Engineer: The target is an HK97 gp10 family phage protein from Paracoccaceae: MGVLDKIKLVEMSRKIKPNATQQRRAKLVEQLQEQLKMAEALLNGTTHERTKSTWAKDAEGNRVRVQKPVRVRAWWEVAGNAVQFGLRYGAVPLQLQPGKSAVEVAKLAELPAVIKLLIAAAEAGEMDAAIAGMMAKRGPKEKAVAAQ

The starting binder is a nanobody: QVQLQESGGGLVAAGGSLRLSCAASGNTFHIIIMGWYRQAPGKERELVASISLAGNTKYADSVKGRFTISRDNAKNTVYLAMASLKPEDTAVYYCAAKIYSSSNYYVGLGGSELYWGQGTQVTVSS

Where do they meet?

Analyst: Around the target's helical Leu42 to Asn44 and Leu108, and its strand residues Trp76 and Val78. Numbering is sequential along each chain. Every structure and outcome here is a computed prediction, not a measurement. Each candidate is compared with the parent, the best design so far.

Engineer: The binder's His30 touches target Val78, Asn81, Ala82 and Leu108 and hydrogen-bonds to Gly80's backbone, while Ser52 bonds to Leu43's backbone. Is binding lower or higher after p.His30Phe with p.Ser52Ala?

Analyst: Lower, as predicted. Phe30 keeps only Val78, and Ala52 rests on target Asn44. Neither side chain can supply the old hydrogen bond, which may explain it.

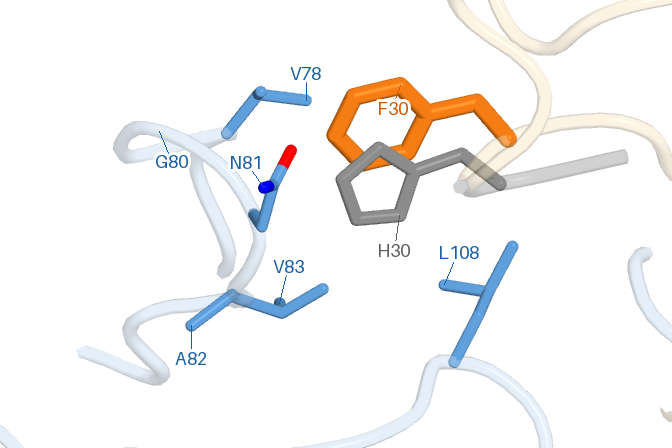
The swap p.His30Phe near target Val78, Gly80 and Asn81, with old side chains gray, new ones orange and target residues blue. Dashes in these pictures mark polar contacts in a single prediction; only those that persist from model to model count as bonds in the text.

Engineer: Binder Tyr100 lies against target Leu42, Trp76, Val78 and Leu108, hydrogen-bonding to Trp76. Binder Gly108 grazes Thr47. Does p.Tyr100Leu with p.Gly108Ser hurt?

Analyst: Yes, predicted binding suffers. Ser108 still grazes Thr47, but Leu100 loses Trp76 entirely, suggesting that tyrosine's reach and hydroxyl matter.

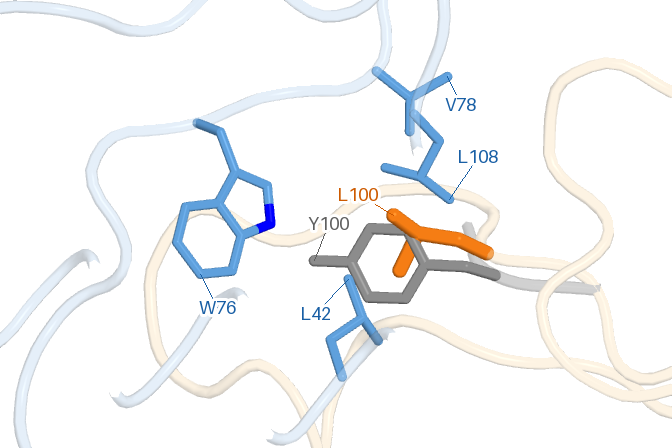
The swap p.Tyr100Leu amid target Leu42, Trp76, Val78 and Leu108.

Engineer: Binder Asn104 has no stable contact, while Tyr105 touches target Arg73 and pairs backbones with Ala74. Would p.Asn104Glu with p.Tyr105Thr leave binding unaffected?

Analyst: No, it is predicted to rise, making this the parent. Neither new residue holds a contact, and the neighbouring binder residues lose some, so contacts don't explain the gain.

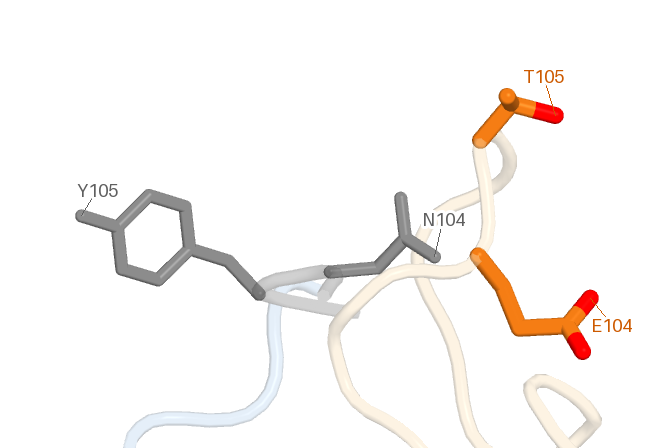
The swaps p.Tyr105Thr and p.Asn104Glu, old binder overlaid on the new pose, with no target residue close enough to draw.

Engineer: Binder Phe29 rests on target Asn81, and Glu113 has no lasting contact. Which way does binding go after p.Phe29Ser with p.Glu113Asn?

Analyst: Down, in the prediction. The pose moves, Ser29 only brushes Asn81 and Lys107, and Asn113 stays free. Either swap could be responsible.

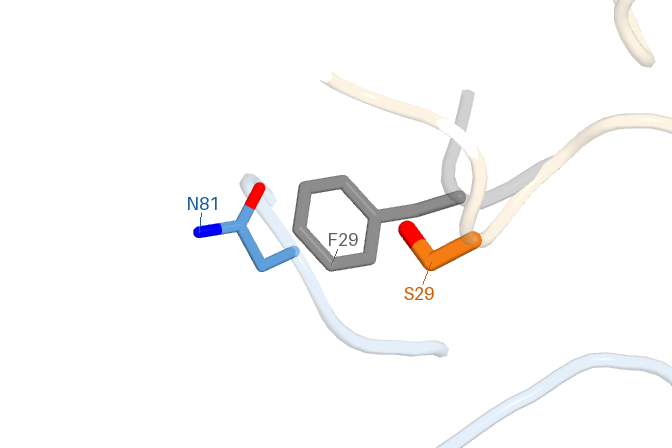
The swap p.Phe29Ser beside target Asn81.

Engineer: Binder Ser52 now bonds to the backbone of target Leu43 and Asn44. Leu53 pairs backbones with Leu43 and touches Leu108 and Ala109. Does p.Ser52Arg with p.Leu53Tyr hurt?

Analyst: Yes, predicted binding falls sharply, and no reliable pose emerges. Tyrosine may crowd that hydrophobic patch, or charged arginine may suit the helix poorly.

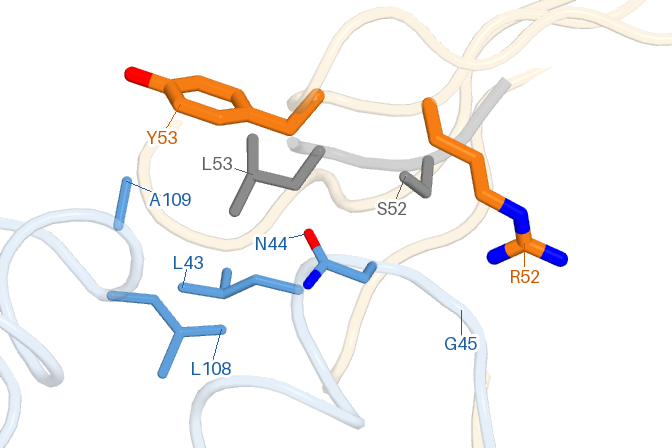
The swaps p.Ser52Arg and p.Leu53Tyr near target Leu43, Asn44, Leu108 and Ala109.

Engineer: Alongside Ser52, binder Ala54 touches target Leu43 and Asn44, pairing backbones with Leu43. Would p.Ser52Tyr with p.Ala54Gly leave binding unaffected?

Analyst: No, modelled binding rises, and both swaps carry forward. In a shifted pose, Tyr52 covers Leu43, Asn44 and Gly45, while Gly54 keeps the backbone bond. Broader packing plausibly outweighs serine's lost bonds.

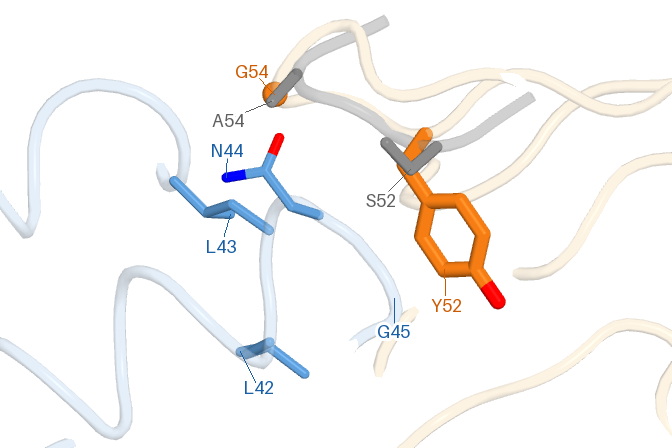
The swaps p.Ser52Tyr and p.Ala54Gly along target Leu42 to Gly45.

Engineer: Binder Phe29 still rests on target Asn81. His30 touches Val78 and Ala82, bonding to the Gly80 and Ala82 backbones. Is binding lower or higher after p.Phe29Ser with p.His30Leu?

Analyst: Higher, by prediction, so this becomes the parent. Ser29 touches Lys107 and bonds to the backbones of Asn81 and Leu108, while Leu30 covers Val78, Asn81 and Ala82. Ser29 appeared in a weaker candidate earlier, so its value probably depends on its surroundings.

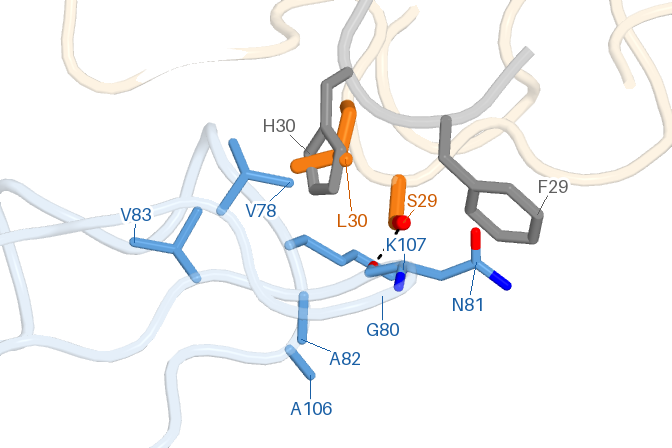
The swaps p.His30Leu and p.Phe29Ser near target Val78, Asn81, Ala82 and Lys107.

Engineer: Binder Tyr52 covers target Leu43 to Gly45, and Thr105 lightly brushes residues including Leu42 and Trp76. Does reverting them, p.Tyr52Ser with p.Thr105Tyr, hurt?

Analyst: Yes, predicted binding drops heavily. Ser52 regains its Leu43 bond but packs only against Asn44, and Tyr105 reaches target Arg71. Lost helix coverage is a likely contributor.

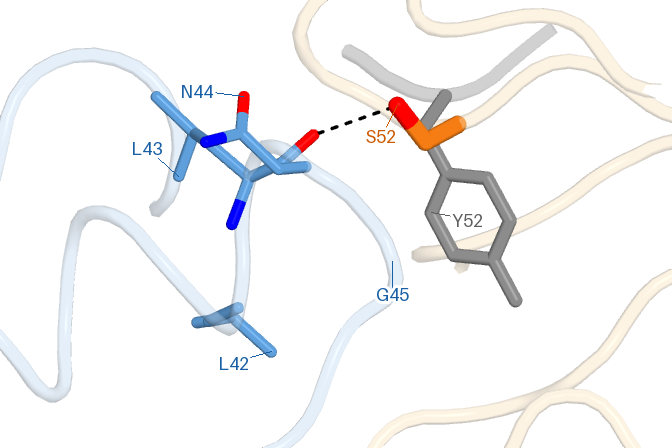
The swap p.Tyr52Ser beside target Leu42 to Gly45.

Engineer: Binder Ile32 contacts target Leu42 and Leu108, and Ser101 skims Val78. Would p.Ile32Leu with p.Ser101Asp leave binding unaffected?

Analyst: Yes, essentially, in the prediction, and the parent stays. Contacts are unchanged, presumably because leucine matches isoleucine's size and hydrophobicity, and Asp101 remains peripheral.

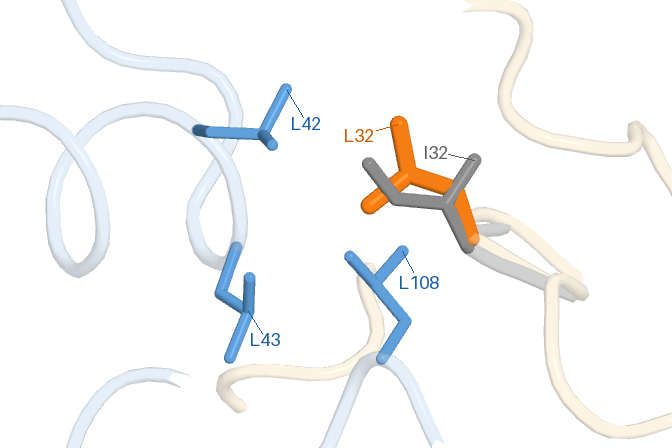
The swap p.Ile32Leu near target Leu42, Leu43 and Leu108.

Engineer: Next to Ile32, binder Ile31 just reaches target Leu108. Is binding lower or higher after p.Ile31Thr with p.Ile32Phe?

Analyst: It is predicted lower. Thr31 loses that light contact, and Phe32 meets the same leucines as before. The ring may fit less comfortably, though contacts don't establish that.

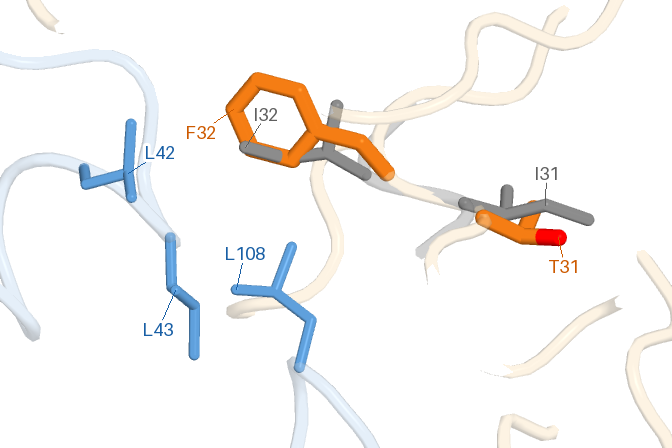
The swaps p.Ile32Phe and p.Ile31Thr near target Leu42, Leu43 and Leu108.

Engineer: Binder Ser102 grazes target Val78, and Glu104 grazes Leu42 and Trp76. Does p.Ser102Tyr with p.Glu104Phe hurt?

Analyst: Yes, modelled binding weakens. Tyr102 still only grazes Val78, while Phe104 settles against Leu42. That added packing leaves the decline unexplained.

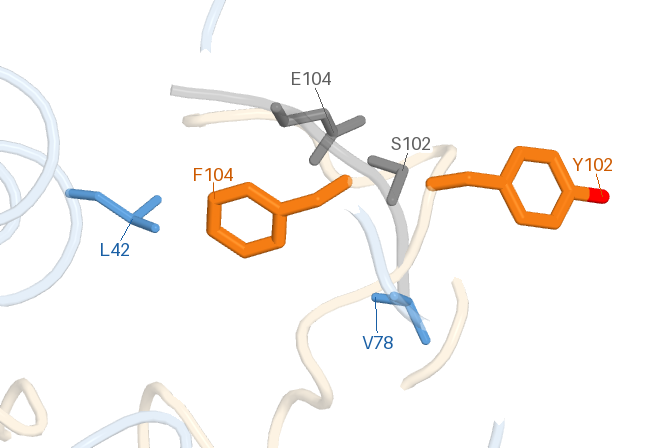
The swaps p.Ser102Tyr and p.Glu104Phe with target Leu42 and Val78.

Engineer: Binder Leu30 covers target Val78, Asn81 and Ala82, and Thr105 has its light contacts. Would p.Leu30Ser with p.Thr105Ser leave binding unaffected?

Analyst: No, it is expected to fall steeply. The pose changes, Ser30 keeps only Val78, Ser105 disengages, and Ser29 loses target Lys107 and Leu108. Leucine's bulk may help hold CDR1 in place.

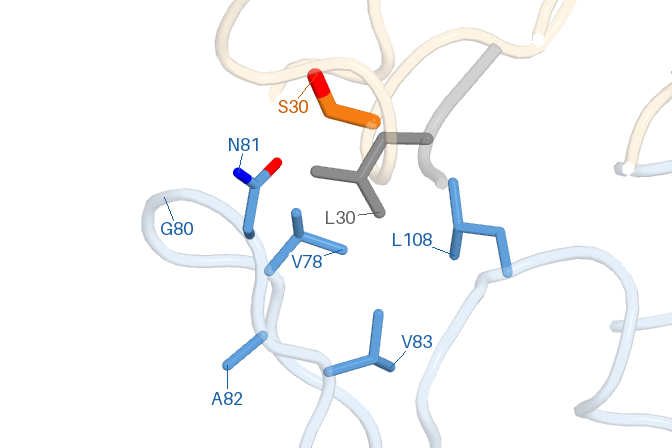
The swap p.Leu30Ser near target Val78, Asn81 and Ala82.

Engineer: Take binder Tyr52, on the helix, and lightly engaged Thr105 again. Is binding lower or higher after p.Tyr52Ala with p.Thr105Asp?

Analyst: Much lower, as computed. Ala52 touches only target Asn44, the pose moves, and CDR1 loses contacts. Asp105 forms a salt bridge with target Arg71, which apparently cannot compensate.

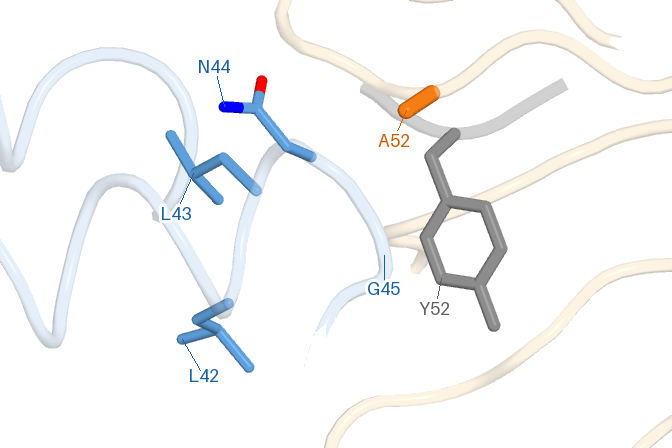
The swap p.Tyr52Ala beside target Leu42 to Gly45.

Engineer: Binder Asn27 leans on target Asn81, and Tyr52 on Leu43 to Gly45. Does p.Asn27Leu with p.Tyr52Gln hurt?

Analyst: Yes, severely in the prediction, with no trustworthy pose to inspect. Flexible, polar glutamine may be a poor substitute for the ring, but Leu27 could contribute too.

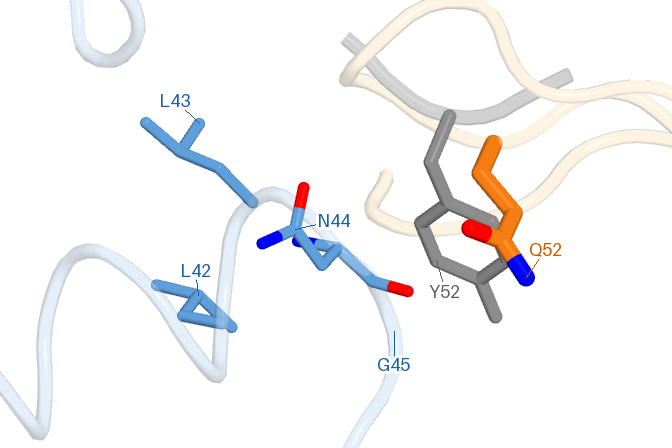
The swap p.Tyr52Gln beside target Leu42 to Gly45.

Engineer: Binder Thr57 has no consistent contact, and Tyr106 lies on target Gly45 and Thr47. Would p.Thr57Ala with p.Tyr106Pro leave binding unaffected?

Analyst: Yes, predicted binding is about the same, so the parent stays. Ala57 remains free and Pro106 meets Leu42 instead, perhaps an even trade.

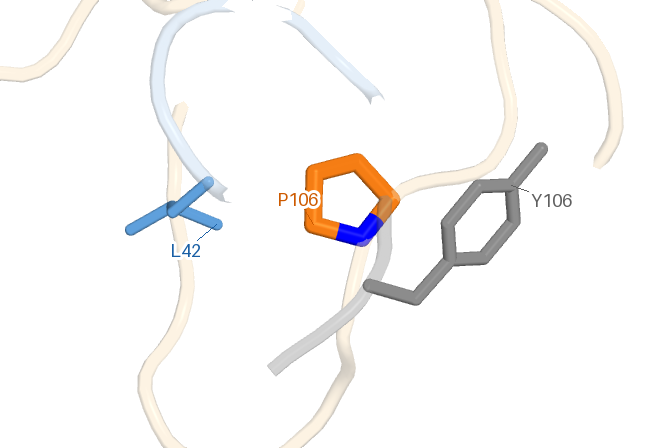
The swap p.Tyr106Pro near target Leu42, with the old binder overlaid on the new pose.

Engineer: Which design is best overall?

Analyst: The parent carrying p.Phe29Ser, p.His30Leu, p.Ser52Tyr, p.Ala54Gly, p.Asn104Glu and p.Tyr105Thr. It is predicted to bind far better than the start, with a confidently modelled interface.

Its sequence is: QVQLQESGGGLVAAGGSLRLSCAASGNTSLIIIMGWYRQAPGKERELVASIYLGGNTKYADSVKGRFTISRDNAKNTVYLAMASLKPEDTAVYYCAAKIYSSSETYVGLGGSELYWGQGTQVTVSS

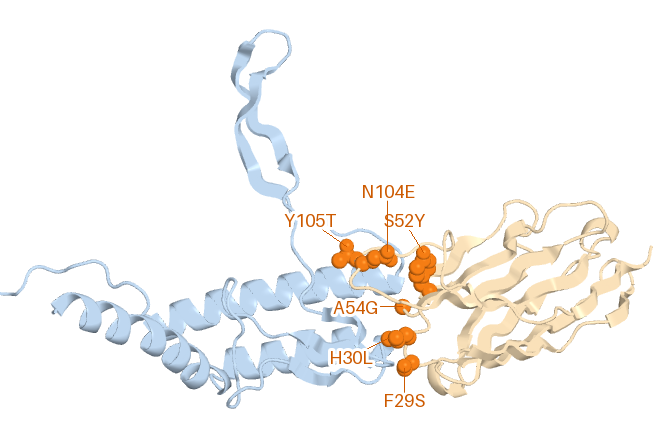
The whole final complex, target pale blue and binder pale orange, with side chains that differ from the start as orange spheres.

Engineer: What does this target want from a binder?

Analyst: The predictions favor hydrophobic packing supported by backbone hydrogen bonds. On the binder, that means tyrosine at 52 across the target's Leu43 to Gly45, with Leu53 and Gly54 alongside, and tyrosine at 100 reaching Trp76. They favor small, polar Ser29 together with Leu30 near target Asn81, and isoleucine or leucine at 32 against target Leu42 and Leu108.

They disfavor replacing Tyr52 or Thr105, shrinking Leu30, and adding rings at 32, 53, 102 or 104. Swaps always come in pairs here, so each single-position preference is an inference.